Q: How does a small helical binder hold on to a site made mostly of loops, where exposed hydrophobic side chains lie among polar groups? The target is a plastocyanin/azurin family copper-binding protein from Rhodococcus sp. D2-41.

Target sequence: MRNTLGMITVGAALLLGGTACGSTHEAQAPSVPTELPPNTVLVRDMQFTPAHLTVKAGQTVTWKFDDQGIPHDVTGTGQAAGILKSSTIANGTFSYVFKDPGTYDYMCSLHPQMTASVTVVP

Starting minibinder, 68 residues: PYYFYRRVKREYRRNPRRFGNRRFRRQMESMLELAENRPELAEEYEEAYERQFERMYERMLRYVRRHQ

The two are predicted to dock like this:
Amino acid sequence: MRNTLGMITVGAALLLGGTACGSTHEAQAPSVPTELPPNTVLVRDMQFTPAHLTVKAGQTVTWKFDDQGIPHDVTGTGQAAGILKSSTIANGTFSYVFKDPGTYDYMCSLHPQMTASVTVVP
Amino acid sequence: PYYFYRRVKREYRRNPRRFGNRRFRRQMESMLELAENRPELAEEYEEAYERQFERMYERMLRYVRRHQ
Repeated sequence: MRNTLGMITVGAALLLGGTACGSTHEAQAPSVPTELPPNTVLVRDMQFTPAHLTVKAGQTVTWKFDDQGIPHDVTGTGQAAGILKSSTIANGTFSYVFKDPGTYDYMCSLHPQMTASVTVVP
Repeated sequence: PYYFYRRVKREYRRNPRRFGNRRFRRQMESMLELAENRPELAEEYEEAYERQFERMYERMLRYVRRHQ
């Protein structure tokens, strides 16, 4: 990347004295997980992340399956039964547009302890 | 899931609480349940499941070393 590492730049910085001003260190490193776009559920480490997601009616939720080749699915339960159902996916995505407000519980049918929900608000 | 699946299953079930928090135990139970209840699916994805059992076995070994 920018590893044009010669050891020489250290000496030049010393001579100028004013190079102690941190030009790139004032930028706070992102402390938030930037790997999850809005309305996205990551399927990894045998879990849905976040386990509880809130969206507005009309919005799309996307599940990203990325668990090192382990297959998962999204299978609705309760009022979401017969509504939320993906195929079995080891790598890829599944998307669903939530039109009606409510709480949509779901699970992975392959790993029944993997549970989560989407809450849809007006 | 043959070699690491068998080692993980045997050692975990002797003392599940030894290996950490509730999240780890839930993950372990899910993996073991699939291998027992859906062996044909575990065979279809054998390489991925065996690698996962290997990672879980390594986590178990780390916990044991920390309590030595």

A: It has to cover the greasy surface without burying polar groups unpaired. All structures and binding effects here are computed predictions, not measurements. Initially, the binder's helix 2 lies against target Met46 and Leu110, while helix 3 covers target Gly69, Ile70 and Pro71 and also reaches Leu110.

Q: What happens with phenylalanine in place of Tyr45 and isoleucine in place of Tyr49, in the binder's helix 3?

A: The pair is predicted to be deleterious. Phe45 keeps target Pro71 and adds Thr88 and Ala90, but Ile49 loses the tyrosine's packing against target Ile70 and Pro71 and its hydrogen bond to His111. Binder Ala48 also leaves target Ile70. Isoleucine may lack the reach, though neither mutation is isolated.

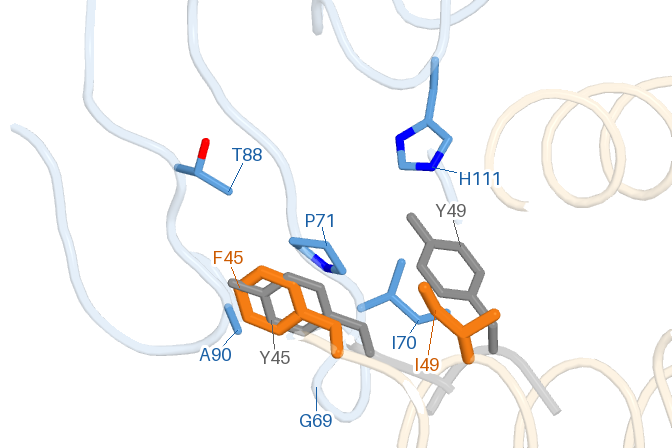
Phenylalanine in place of Tyr45 and isoleucine in place of Tyr49 near target Ile70, Pro71 and His111, with old side chains gray, new ones orange and target residues blue. Dashes in these pictures mark polar contacts in a single prediction; the text goes by what most predictions agree on, which may be fewer bonds.

Q: And histidine in place of Glu29 with tyrosine in place of Leu34, in helix 2?

A: This is predicted to be strongly deleterious. Glu29 has no stable target contact, whereas Leu34 rests on target Leu110. The variant cannot be placed reliably, so crowding by the larger ring is only a possibility.

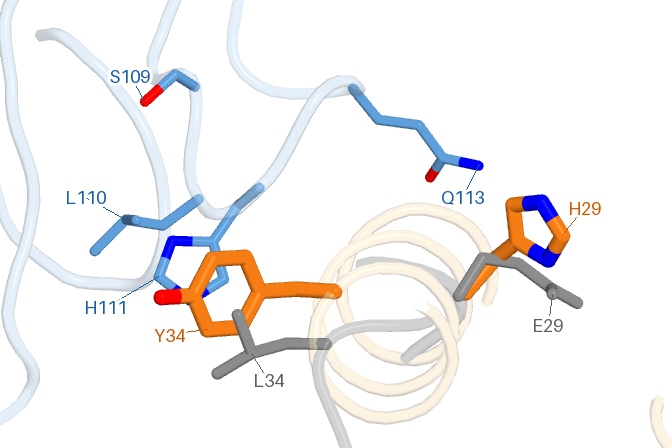
Tyrosine in place of Leu34 and histidine in place of Glu29, overlaid on the earlier pose near target Leu110 and Gln113.

Q: What about histidine in place of Arg38, in the loop between those helices?

A: The prediction is deleterious. Arginine grazes target Leu110, while histidine makes no lasting contact. Binder Leu41 also loses target Leu110, and binder Gln52 loses target Ile70, suggesting that the loop influences how helix 3 sits.

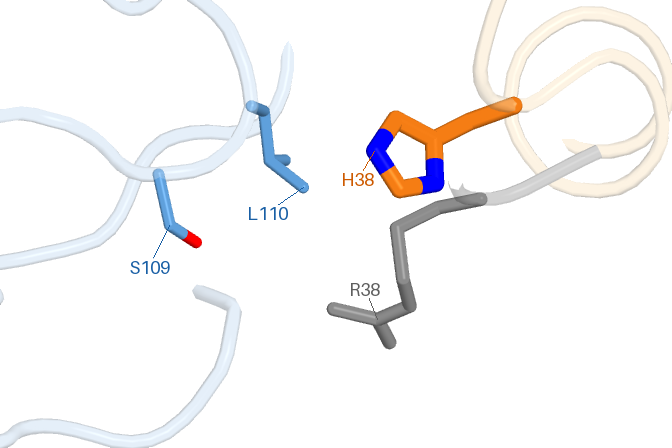
Histidine in place of Arg38, near target Ser109 and Leu110.

Q: Methionine in place of Arg23, with serine in place of Tyr49?

A: A strongly deleterious effect is predicted, with no dependable binding arrangement. Arg23, in helix 2, only brushes target Gln47. Tyr49 engages target Ile70, Pro71 and His111, so losing its ring is the likelier cause.

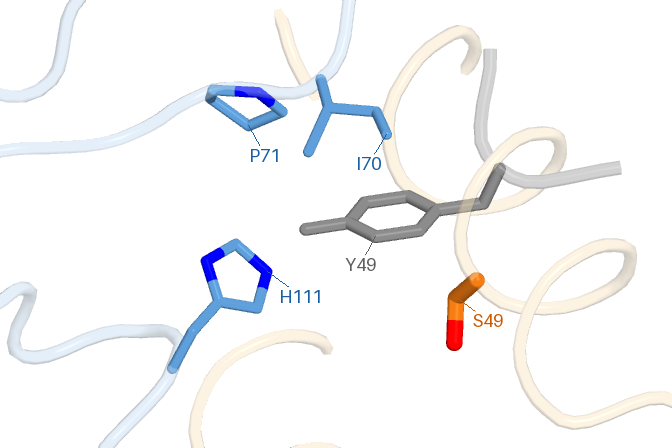
Serine in place of Tyr49, near target Ile70, Pro71 and His111.

Q: How about isoleucine in place of Leu41 and phenylalanine in place of Tyr45?

A: Together they are predicted to be strongly deleterious. The original helix 3 residues cover target Leu110 and Pro71, respectively. Both mutations are chemically conservative, and the variant's placement is too uncertain to explain the loss.

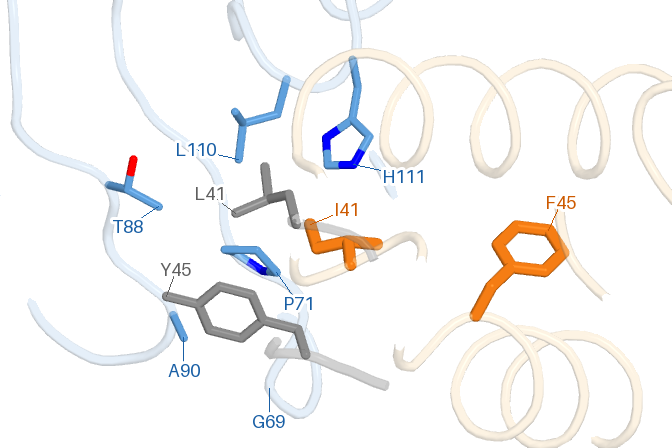
Isoleucine in place of Leu41 and phenylalanine in place of Tyr45, overlaid on the earlier pose near target Pro71 and Leu110.

Q: What of glycine in place of Leu34, histidine in place of Arg38 and isoleucine in place of Leu41?

A: This variant is predicted to be strongly beneficial and replaces the starting design as the current lead. Gly34 only skims target Leu110, but His38 now packs against that leucine and hydrogen-bonds to the target's Ser109 backbone. Ile41 retains target Leu110, binder Met31 gains target Ile70, and binder Tyr45 gains target Ala90.

Removing the side chain at 34 may let the loop settle closer. Since His38 alone is deleterious, context evidently matters, and no single mutation earns the credit.

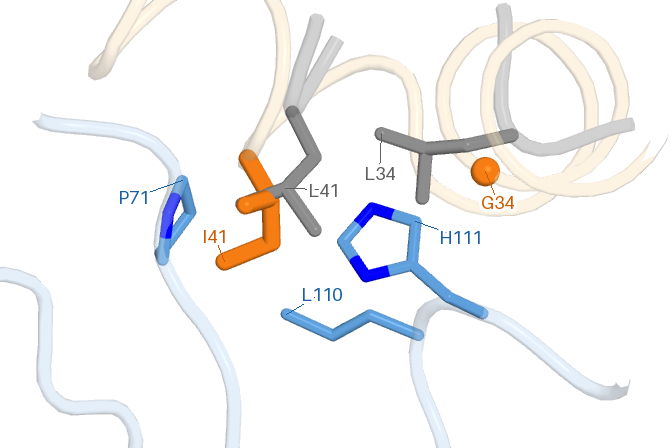
Glycine in place of Leu34 and isoleucine in place of Leu41, near target Pro71, Leu110 and His111.

Q: On that lead, what about phenylalanine in place of Arg26, serine in place of Glu29 and leucine in place of Ile41?

A: The combination is predicted to be strongly deleterious. In the lead, Arg26 packs against target Gln113, Glu29 hydrogen-bonds to it, and Ile41 meets target Leu110. Without a trustworthy model of the variant's complex, disruption of either patch could be responsible.

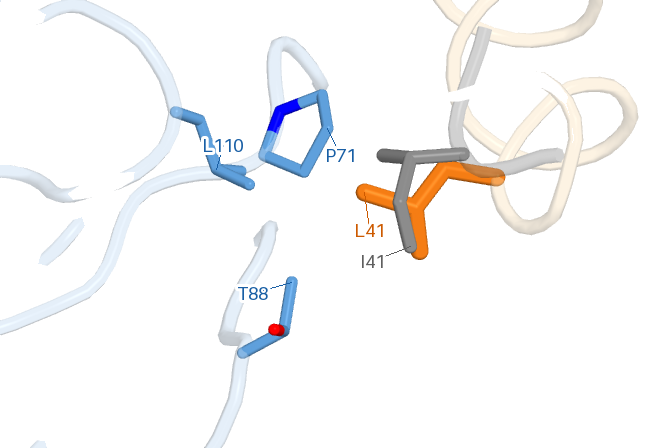
Leucine in place of Ile41, near target Pro71, Thr88 and Leu110.

Q: Alanine in place of Arg26, histidine in place of Ser30 and asparagine in place of Tyr45?

A: These are predicted to be deleterious. His30 packs against target Met46 and Gln113, which serine only brushes, and binder Ile41 gains target Pro71. However, Ala26 loses target Gln113, Asn45 keeps target Pro71 but loses Ala90, and binder Tyr49 loses its bond to target His111. The lost packing may outweigh the gains.

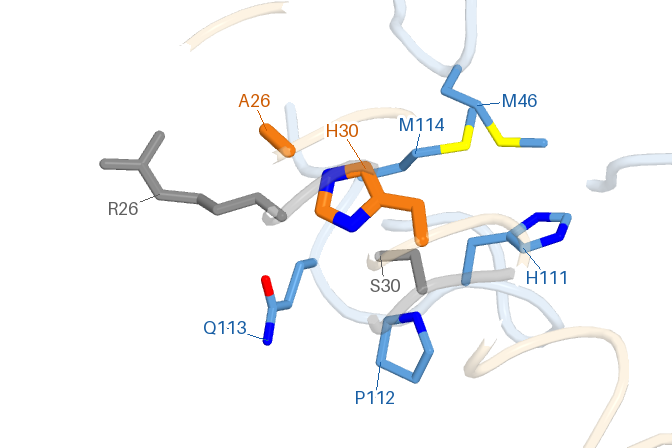
Histidine in place of Ser30 and alanine in place of Arg26, near target Met46 and Gln113.

Q: What does leucine in place of Glu33 do?

A: It is predicted to be neutral, so the lead stands. Either side chain on helix 2 just grazes target Pro112, so the extra hydrophobic surface apparently finds little to cover.

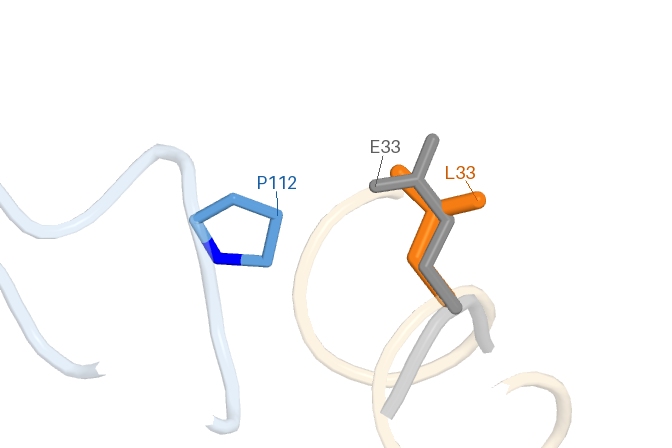
Leucine in place of Glu33, near target Pro112.

Q: And leucine in place of Gln27, in helix 2?

A: The prediction is again neutral, and glutamine stays. Leucine keeps the packing against target Met46 but cannot hydrogen-bond to the target's Asp45 backbone, and binder Met31 loses target Ile70. That bond seems dispensable when packing remains.

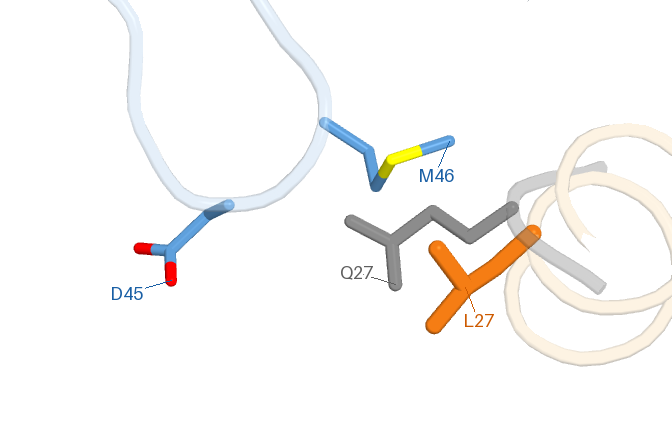
Leucine in place of Gln27, near target Asp45 and Met46.

Q: Tyrosine in place of His38?

A: This too is predicted to be neutral and is not kept. Tyrosine preserves the backbone bond to target Ser109 and the contact with Leu110, and adds packing against Ser109. The binder shifts, and its Ser30 meets target Gln113. Either polar ring seems able to serve here.

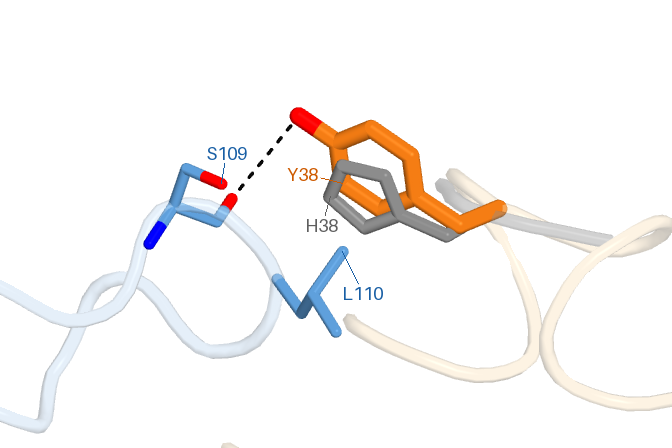
Tyrosine in place of His38 near target Ser109 and Leu110, with the old binder overlaid on the new pose.

Q: What about arginine in place of Ala42, in helix 3?

A: It is predicted to be beneficial and joins the current lead. Neither residue contacts the target consistently, and binder Tyr49 loses its hydrogen bond to target His111. The contacts do not explain the gain.

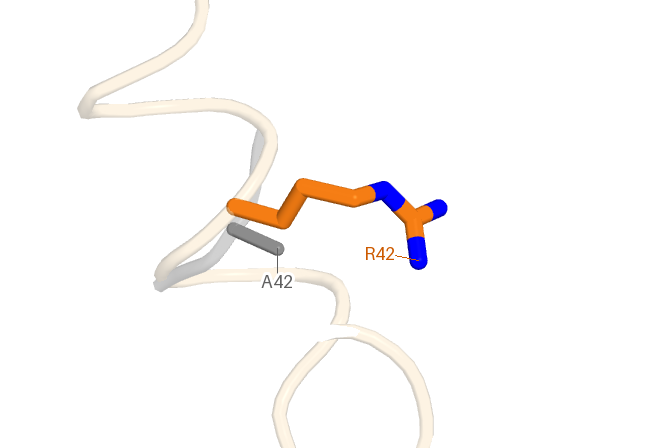
Arginine in place of Ala42, with no target residue close enough to draw.

Q: Valine in place of Ile41?

A: A neutral effect is predicted, so isoleucine remains. Valine holds target Leu110 and adds Pro71, suggesting that either beta-branched side chain fits this lead.

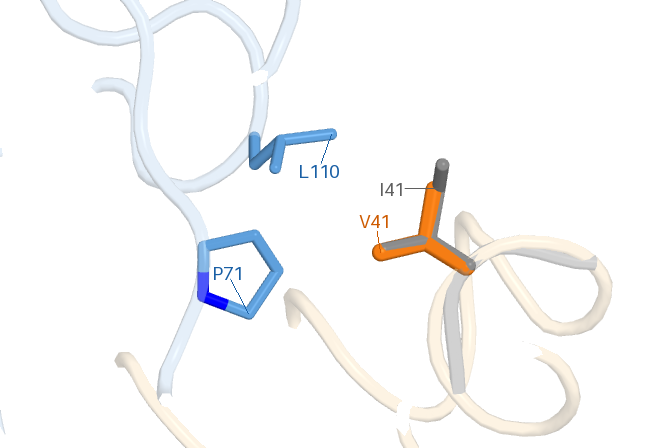
Valine in place of Ile41 near target Pro71 and Leu110, with the old binder overlaid on the new pose.

Q: How do alanine in place of Met31, glycine in place of Ala48 and phenylalanine in place of Tyr49 fare?

A: They are predicted to be strongly deleterious, leaving no reliable placement. In the lead, Met31 bridges target Met46 and Ile70, Ala48 meets target Gly69, and Tyr49 covers target Ile70 and Pro71. Each mutation trims this hydrophobic face, and glycine may also loosen helix 3, but their effects cannot be separated.

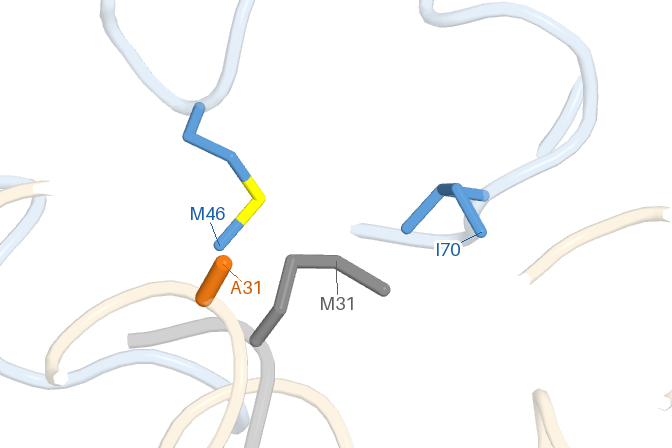
Alanine in place of Met31, overlaid on the earlier pose near target Met46 and Ile70.

Q: And valine in place of Tyr49, alone?

A: That is predicted to be strongly deleterious, and the bound arrangement becomes uncertain. Valine probably cannot span target Ile70 and Pro71 as the ring does. The lead already lacks the bond to target His111, which points toward lost packing.

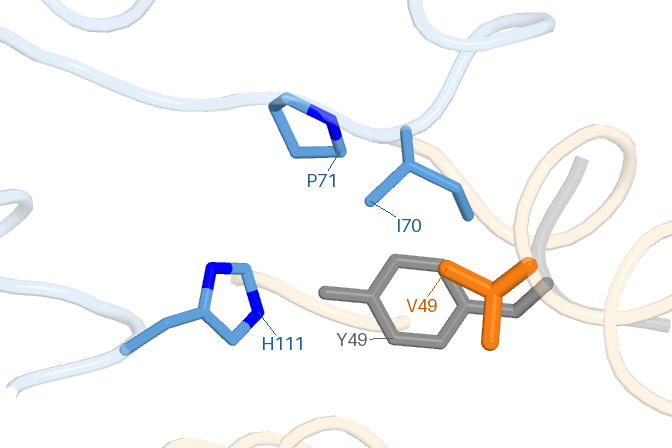
Valine in place of Tyr49, overlaid on the earlier pose near target Ile70, Pro71 and His111.

Q: Tyrosine in place of Arg42?

A: The predicted effect is neutral, and arginine stays. Neither residue has a steady target partner. Elsewhere, binder Gln27, Tyr49 and Gln52 gain contacts with target Met46, His111 and Gln68, respectively, so added contacts need not mean improvement.

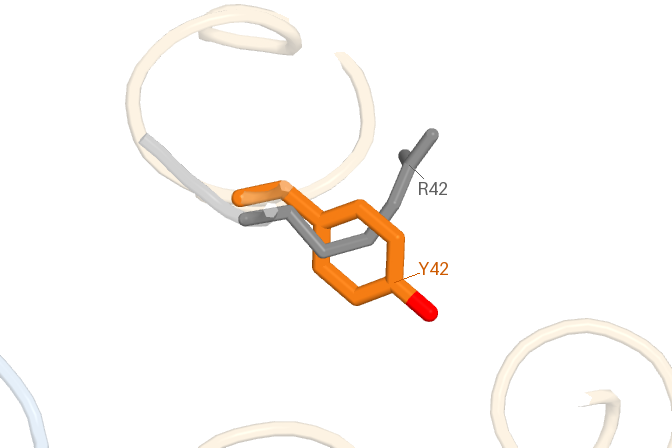
Tyrosine in place of Arg42, with no target residue near enough to show.

Q: What about alanine in place of Gln27?

A: It is predicted to be strongly deleterious. The bond to the target's Asp45 backbone disappears, the binder shifts, and alanine merely brushes target Ile70. Because leucine is tolerated in an earlier lead, alanine may simply be too small to offer packing instead.

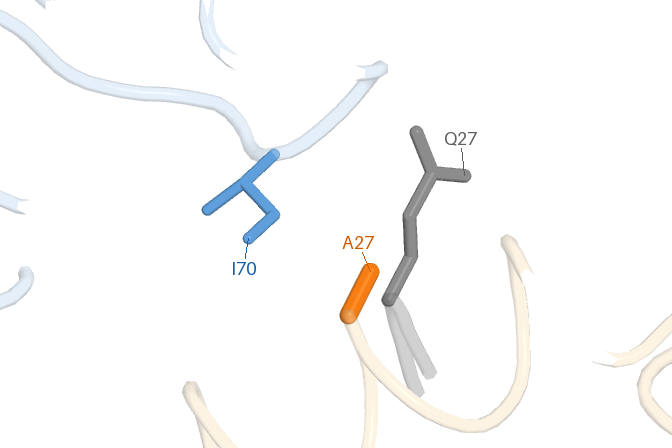
Alanine in place of Gln27 near target Ile70, with the old binder overlaid on the new pose.

Q: And tyrosine in place of Gln27 with threonine in place of Ser30?

A: The pair is predicted to be beneficial, and both enter the current lead. Tyr27 trades the backbone bond for packing against target Asp45 and Met46. Thr30 packs against target Met46 and His111, which serine only grazes, and hydrogen-bonds to target Gln113. Binder Gln52 also gains target Gln68. Fuller coverage of the target methionine plausibly helps, though the credit cannot be divided.

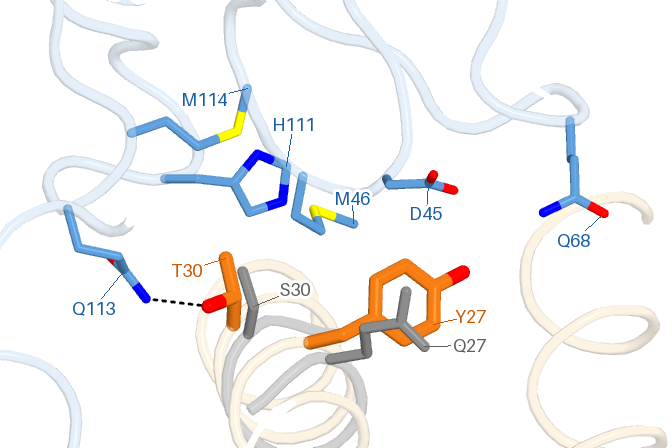
Tyrosine in place of Gln27 and threonine in place of Ser30 near target Asp45, Met46, His111 and Gln113, with the old binder overlaid on the new pose.

Q: Methionine in place of Arg13, serine in place of Glu33 and arginine in place of His38?

A: This variant is predicted to be strongly deleterious and cannot be positioned with confidence. Arg13, in helix 1, has no stable target contact, but in this lead Glu33 hydrogen-bonds to target Gln113 and His38 rests on target Leu110. The latter two mutations are the likelier causes.

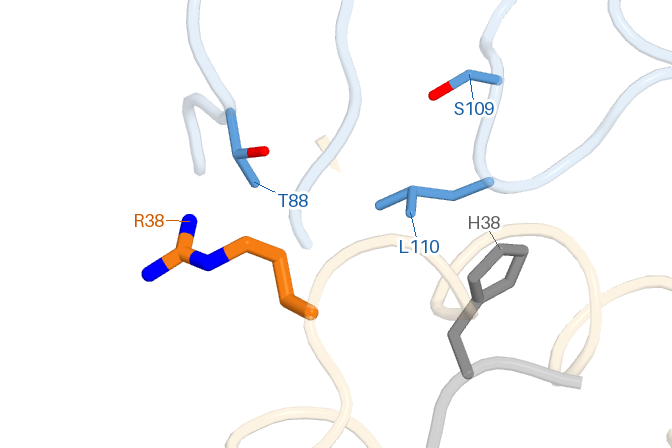
Arginine in place of His38, overlaid on the earlier pose near target Thr88, Ser109 and Leu110.

Q: Which design is best overall?

A: The one carrying Tyr27, Thr30, Gly34, His38, Ile41 and Arg42. Together these mutations are predicted to be strongly beneficial relative to the start, and the interface is modelled confidently.

Final sequence: PYYFYRRVKREYRRNPRRFGNRRFRRYMETMLEGAENHPEIREEYEEAYERQFERMYERMLRYVRRHQ

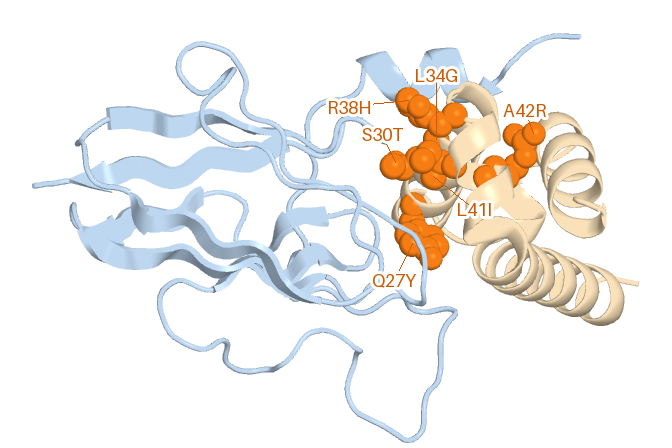
The final complex, with the target pale blue, the binder pale orange and side chains that differ from the start as orange spheres.

Q: So what does this target want from a binder?

A: The predictions favor close hydrophobic packing bordered by hydrogen bonds. Around target Met46, they favor a substantial side chain at binder position 27, best as tyrosine paired with Thr30, while binder Met31 bridges to target Ile70. Around target Leu110, they favor binder Gly34 combined with histidine or tyrosine at 38 and isoleucine or valine at 41.

Binder Tyr45, Ala48 and Tyr49 cover the target loop from Gly69 to Pro71. At the edges, binder Thr30 and Glu33 hydrogen-bond to target Gln113, and binder Arg55 to target Gln68. Arginine or tyrosine suits position 42, for unclear reasons.

The predictions argue against alanine at 27, small or branched replacements for Tyr49, and trimming several packing residues at once. They also caution against assuming that one mutation from a favorable combination will help alone.